Client: A tyrosine on one of the target's strands meets both a strand and helices of my 65-residue minibinder. The target is a PPC domain-containing protein from Peptacetobacter.

Target: MEYIKSGNTIAVRIDYDEEVMEKLTELCKKENITSAAVSGIGATKLAELGLYNIETKEYKVTSYTGLYEVGSFMGNITQKDGEPYLHMHITIGDPEKNEVHSGHLNKAVIGATSEIFVTVFDKKIGRQLDEKTGINIFEFEK

Starting binder: VTELTFNMATAEGHQAFRDYYAEMNGLSEAEKEALDDEDTPLGREYARFMEAAMGPPAYALRRQR

This is the structural model for those sequences.
């Protein structure tokens, strides 16, 4: 992974065989990122997507092996219990097969390159339990 | 494409998911047992993954303020 910082923006290249969630976590710690938006493109050789059903409590994991085009890495960085909390979604495609898959990103191993921008937000955004849904939602300081 | 489903309403579903997580990350049996111990680095990492993917587990909510 290599990156360059300009103002509140970090341009990131996550390289072949590197795992996106691990490298973004490493970046957060090295640069002391409190809160940020994340967006990018790339190609994966392994993408693991999760889908949680809050009504049935069933968790479905789908793993895509082989080279896929990443139409989007989209997500954010927030704080929970003094540590980075990453929430990422991915859209992957295979244009030769007319396939598109989208969902919550568990793991993405880069199969060529990735090009990611991290836009740092200058205020802390936390996470709190939403009792209606059982998920962690944004928490704003009052 | 591989697709797996876990019933997270049950202890059996949670154990099956820990087994899967350990296999996918190449964890030893000792490391796999550490997944349930948030006093360990692996246990904290696993707890973060679970919270991002599914929200806090119900039993952990009884321990929060």
């Amino acid at each position: 992974m290599e990156y360059i910082k300009s103002g509140n923006t970090i341009a990131v290249r996550i390289d072949y065989d590197e795992e996106v969630m691990e490298k973004l976590t490493e970046l957060c710690k090295k640069e002391n990122i409190t809160s940020a938006a994340v967006s990018g493109i790339g190609a994966t050789k392994l993408a693991e997507l999760g889908l949680y059903n809050i009504e049935t409590k069933e968790y479905k994991v789908t793993s895509y092996t082989g080279l896929y085009e990443v139409g989007s890495f989209m997500g954010n960085i927030t704080q929970k219990d003094g540590e980075p909390y990453l929430h990422m979604h991915i859209t992957i495609g295979d244009p030769e097969k007319n396939e598109v898959h989208s969902g919550h990103l568990n793991k993405a191993v880069i199969g060529a390159t990735s090009e990611i921008f991290v836009t740092v937000f200058d205020k802390k955004i936390g996470r709190q339990l939403d009792e209606k849904t059982g998920i962690n939602i944004f928490e704003f300081e009052k | 494409v591989t697709e797996l489903t876990f019933n997270m309403a049950t202890a059996e579903g949670h154990q099956a998911f820990r087994d899967y997580y350990a296999e996918m990350n190449g964890l030893s049996e000792a490391e796999k047992e550490a997944l349930d111990d948030e006093d360990t680095p692996l246990g904290r990492e696993y707890a973060r993954f679970m919270e991002a993917a599914m929200g806090p587990p119900a039993y952990a909510l009884r321990r929060q303020r």

Consultant: That is target Y59. Binder F6 pairs with its backbone, while binder F17, A53 and M54 rest against it. Every structure and outcome here is predicted by computation, and none is measured.

Client: Does the binder's M54W variant lose affinity?

Consultant: No, predicted affinity is preserved. Methionine and tryptophan at this third-helix position both lie against target Y52 and Y59. Binder M8 gains contact with Y52, while binder L61 leaves target L129. The starting design remains the current lead.

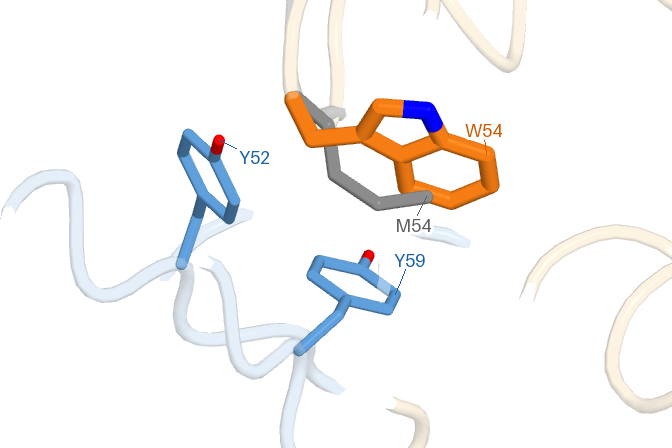
M54W beside target Y52 and Y59, with the old side chain gray, the new one orange and target residues blue. In every panel, a dashed line is a polar contact in that particular model; the text counts only contacts that most of the models share.

Client: Does M54V strengthen binding?

Consultant: Yes, predicted binding strengthens greatly, making this the current lead. Valine keeps both tyrosine contacts. Binder N25 and E51 gain hydrogen bonds to target K107 and N136 respectively, and binder A53 reaches target H104. A compact hydrophobic residue may let the helices settle closer.

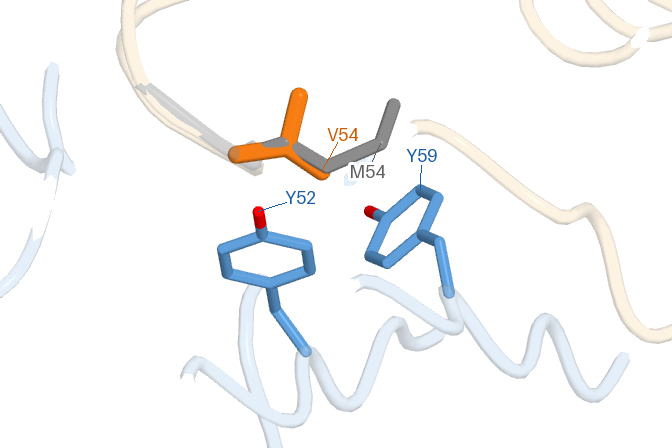
M54V with target Y52 and Y59.

Client: Which binds more strongly, V54R or the current lead?

Consultant: The current lead, by a wide predicted margin. With arginine, the binder cannot be placed reliably, so there are no new contacts to interpret. A long, charged side chain probably fits poorly where valine meets the tyrosines.

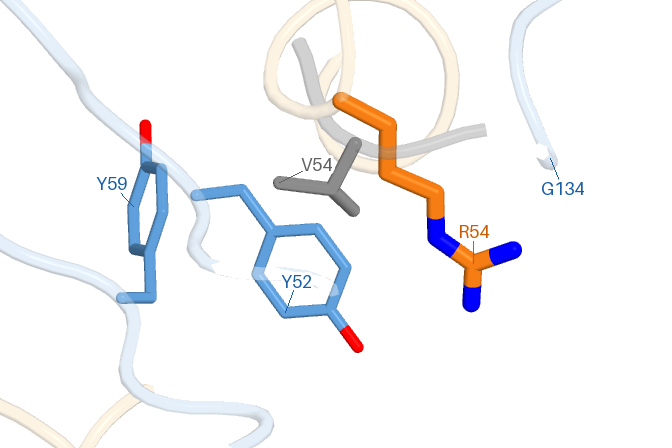
V54R with target Y52, Y59 and G134.

Client: What happens to affinity with L61I?

Consultant: Modelled affinity holds steady. In the current lead, this fourth-helix leucine has no consistent partner. Isoleucine touches target L129 without evident benefit, so leucine stays.

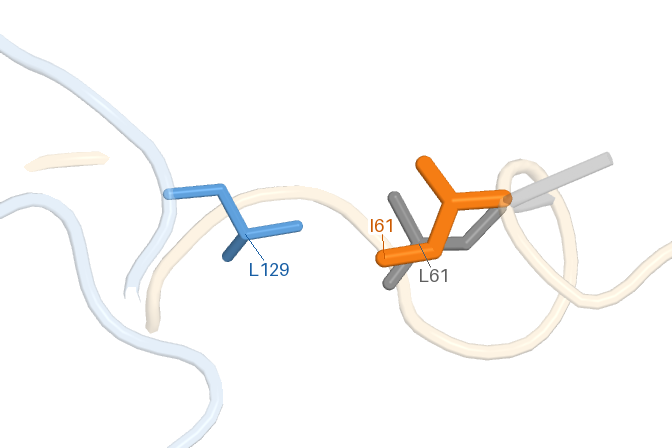
L61I near target L129.

Client: Would you expect P57Q to help the binder engage?

Consultant: Yes, it is predicted to help, and it joins the current lead. This fourth-helix proline makes no lasting contact. Glutamine lies against target L129 and G134, hydrogen-bonds to the backbone of target E131, and pairs its own backbone with G134. Proline lacks an amide hydrogen, so replacing it may permit that pairing. Binder P56, A58 and L61 also gain contacts, though the salt bridge from binder R44 to target E83 goes.

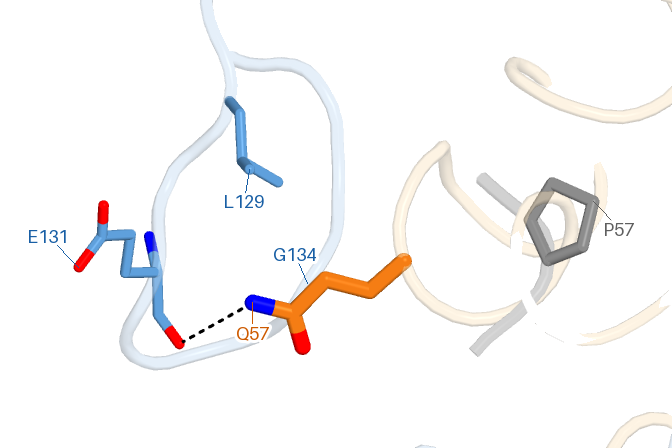
P57Q with target L129, E131 and G134, the old binder laid onto the new pose.

Client: Does the F6H variant lose affinity?

Consultant: Yes, the predicted loss is large. Histidine preserves the strand's backbone bond to target Y59 but loses phenylalanine's contact with target V61. The smaller, more polar ring probably covers that hydrophobic spot poorly.

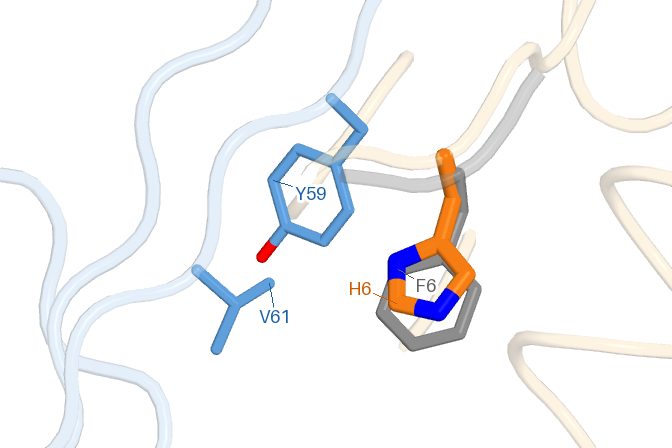
F6H beside target Y59 and V61.

Client: Does A9L strengthen binding?

Consultant: No, computed binding gets weaker. Either residue in this loop touches target K57, but with leucine, binder M8 gains packing against target Y52 and K57 while binder L61 loses K57. The added bulk may disturb its neighbors.

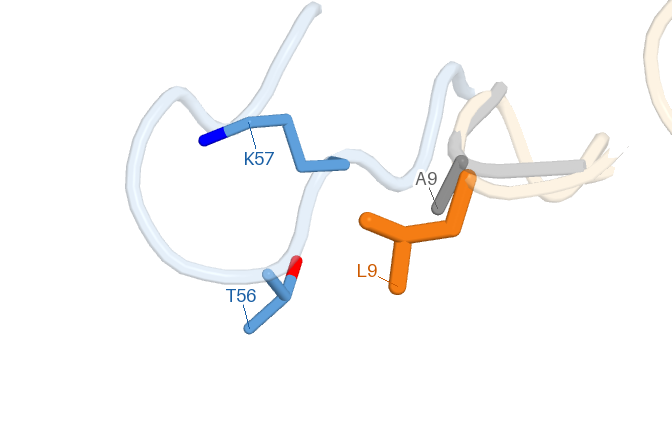
A9L with target T56 and K57.

Client: How does T2V rank against the current lead?

Consultant: They look equivalent in the predictions, so threonine stays. This strand position bonds to target S63 backbone to backbone, which valine does too.

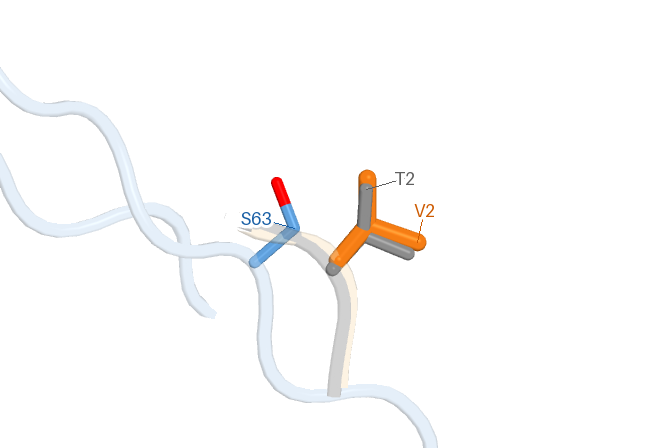
T2V opposite target S63.

Client: What happens to affinity with T2S?

Consultant: It is predicted to hold steady. Serine keeps the same backbone bond to target S63, suggesting that threonine's methyl group is as dispensable as its hydroxyl.

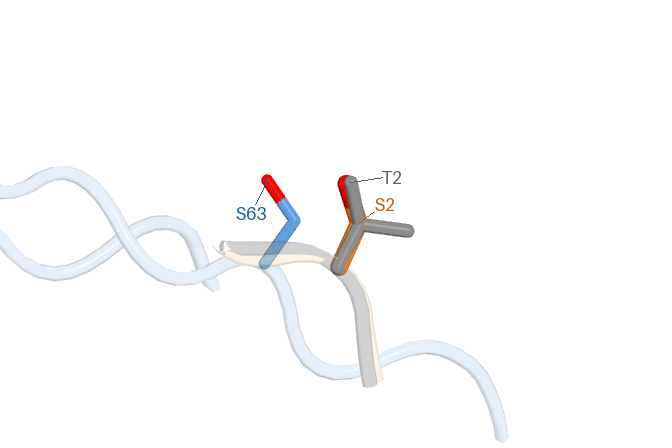
T2S opposite target S63.

Client: Would you expect Y20H to help?

Consultant: Yes, predicted engagement improves, and this becomes the current lead. In the first helix, histidine keeps tyrosine's hydrogen bond and packing with target E48 but gives up target V61. Binder M24 now rests against target E48 and K107, perhaps because the smaller ring lets the helix approach.

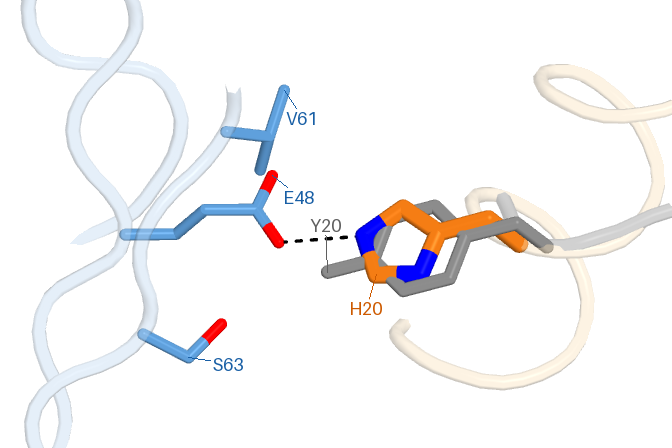
Y20H with target E48, V61 and S63.

Client: Does the P56A variant lose affinity?

Consultant: No, modelled affinity is preserved. This fourth-helix proline nestles against target L129, I135 and N136, whereas alanine uses its backbone to hydrogen-bond with target G134 and N136. Binder R44 also regains its salt bridge. The trade seems even, and proline stays.

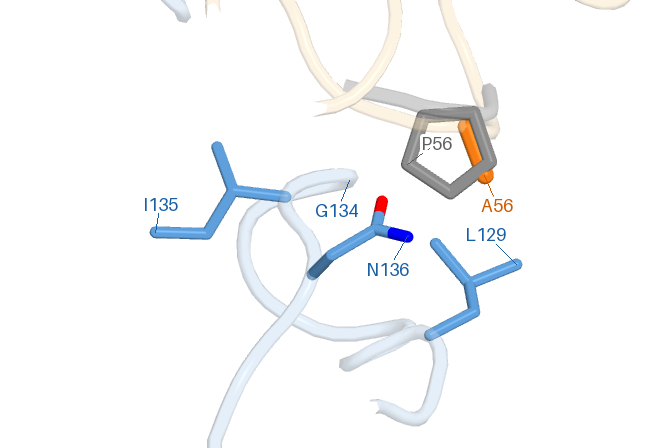
P56A among target L129, G134, I135 and N136.

Client: Does H20N strengthen binding?

Consultant: No, predicted binding weakens. Asparagine only grazes target E48, losing histidine's hydrogen bond, and binder M24 loses its packing against target E48 and K107. The side chain is plausibly too short to replace a ring here.

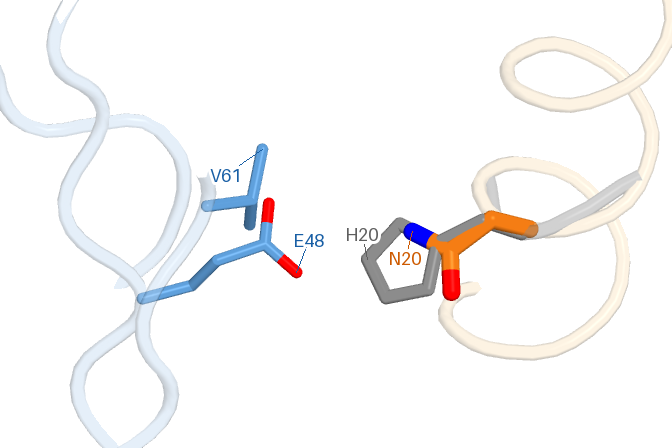
H20N with target E48 and V61.

Client: Which binds more strongly, L4K or the current lead?

Consultant: Neither, according to the predictions. Both residues hold the strand's backbone bond to target V61, which may explain why even a charge is tolerated. Leucine stays.

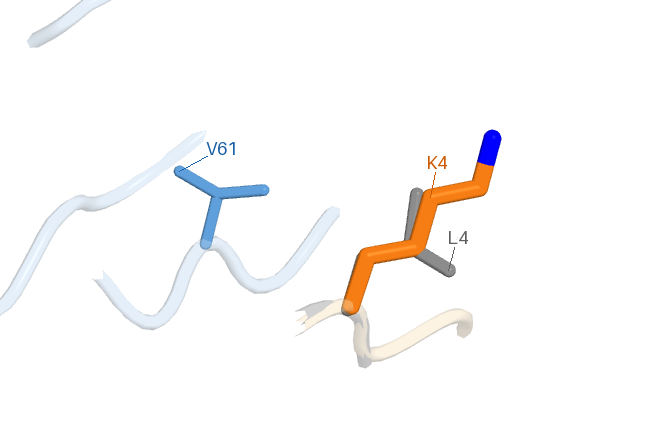
L4K opposite target V61.

Client: What happens to affinity when A58L is introduced?

Consultant: Predicted affinity falls sharply. This fourth-helix alanine sits against target Y52. Leucine touches both Y52 and target K57, while binder L61 loses K57, as it does with A9L. The space probably suits only a small residue.

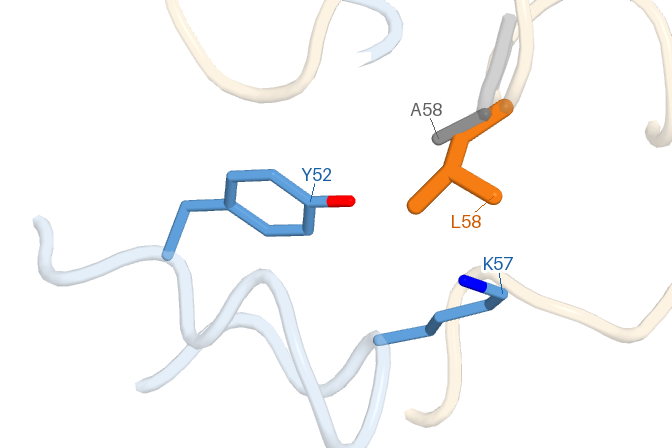
A58L beside target Y52 and K57.

Client: Would you expect Q57A to help?

Consultant: No, modelled engagement seems unaffected, and glutamine stays. Alanine retains the backbone bond and packing with target G134, the only partner glutamine has in the current lead. This suggests that P57Q's benefit comes mainly from removing proline.

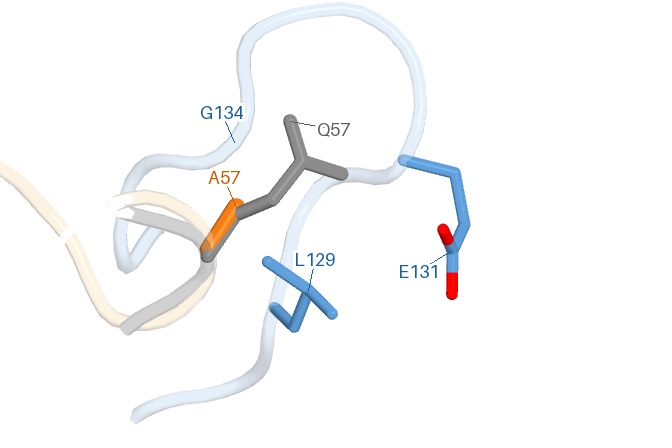
Q57A with target L129, E131 and G134.

Client: Does T2V lose affinity in a trial on the current lead, now carrying H20?

Consultant: No, predicted affinity is again preserved. The backbone bond to target S63 persists, and binder E3 shifts from target K60 to T62 without apparent consequence.

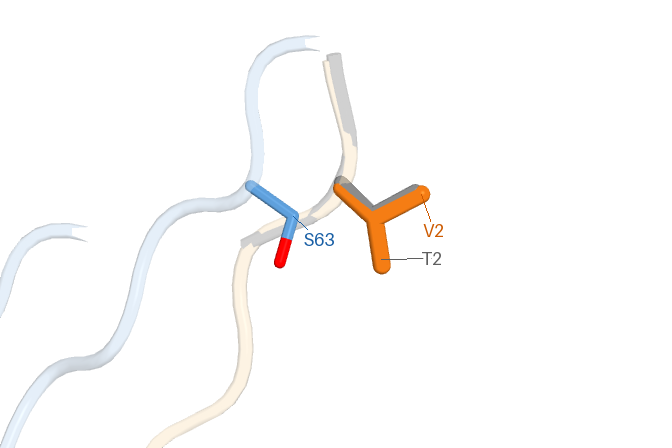
T2V beside target S63.

Client: Does M24N strengthen binding?

Consultant: No, computed binding stays about the same. In the first helix, asparagine exchanges methionine's packing for a hydrogen bond to target E48 and keeps the backbone bond to target K107. Binder N25 loses its bond to K107, so the changes may cancel. Methionine stays.

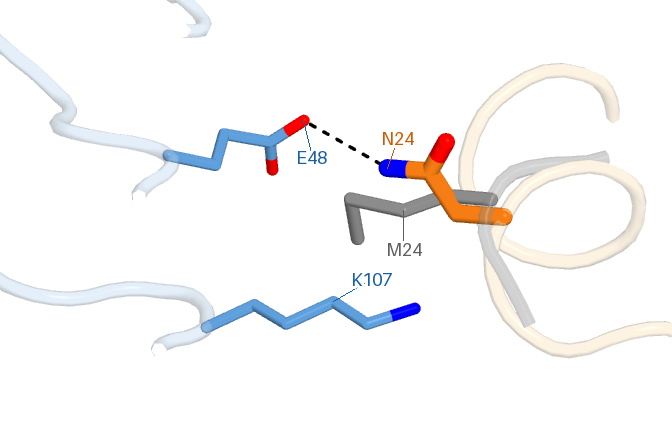
M24N with target E48 and K107.

Client: How does V1Q rank against the current lead?

Consultant: Their predicted binding looks equivalent. At the binder's N terminus, both residues lean on target Y64. Glutamine adds a hydrogen bond to the backbone of target T65, but competing water may leave that worth little. Valine stays.

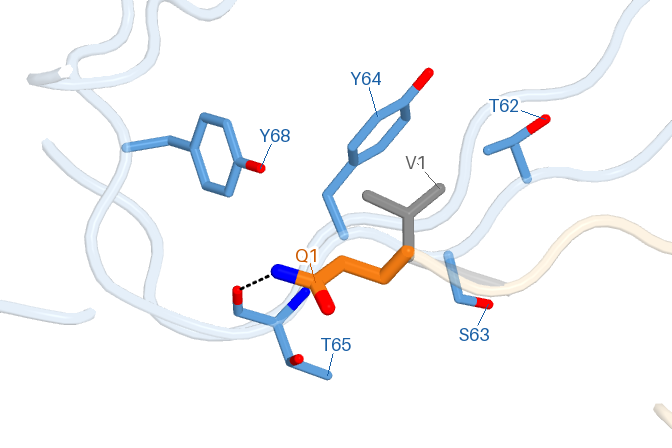
V1Q with target T62, S63, Y64, T65 and Y68.

Client: Which design is best overall?

Consultant: The one carrying the mutations Y20H+M54V+P57Q. It ranks far above the start, and its interface is predicted with confidence.

Its sequence: VTELTFNMATAEGHQAFRDHYAEMNGLSEAEKEALDDEDTPLGREYARFMEAAVGPQAYALRRQR

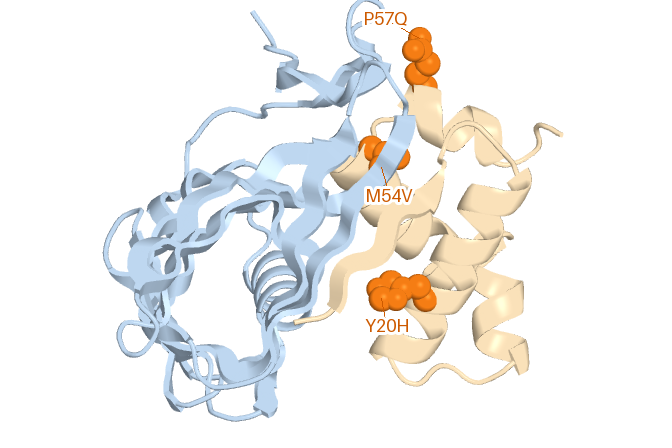
The final complex, with the target pale blue, the binder pale orange and side chains that differ from the start as orange spheres.

Client: What does this target want from a binder?

Consultant: The predictions favor a binder strand and adjoining loop whose backbone pairs with target S63, V61, Y59 and K57. Binder positions 1, 2 and 4 tolerate the mutations tried, but position 6 prefers phenylalanine against target V61 over histidine.

Around target Y52, Y59 and K57, they favor small hydrophobic binder residues: valine at 54 and alanine at 9 and 58. Avoid arginine at 54 and leucine at 9 or 58. Methionine and tryptophan both fit at 54, but fall well short of valine.

Facing target E48, binder position 20 does best with a compact ring that can hydrogen-bond, with histidine ahead of tyrosine and asparagine. Facing target G134, binder position 57 appears to need a backbone free to pair, so the predictions favor glutamine or alanine there over proline.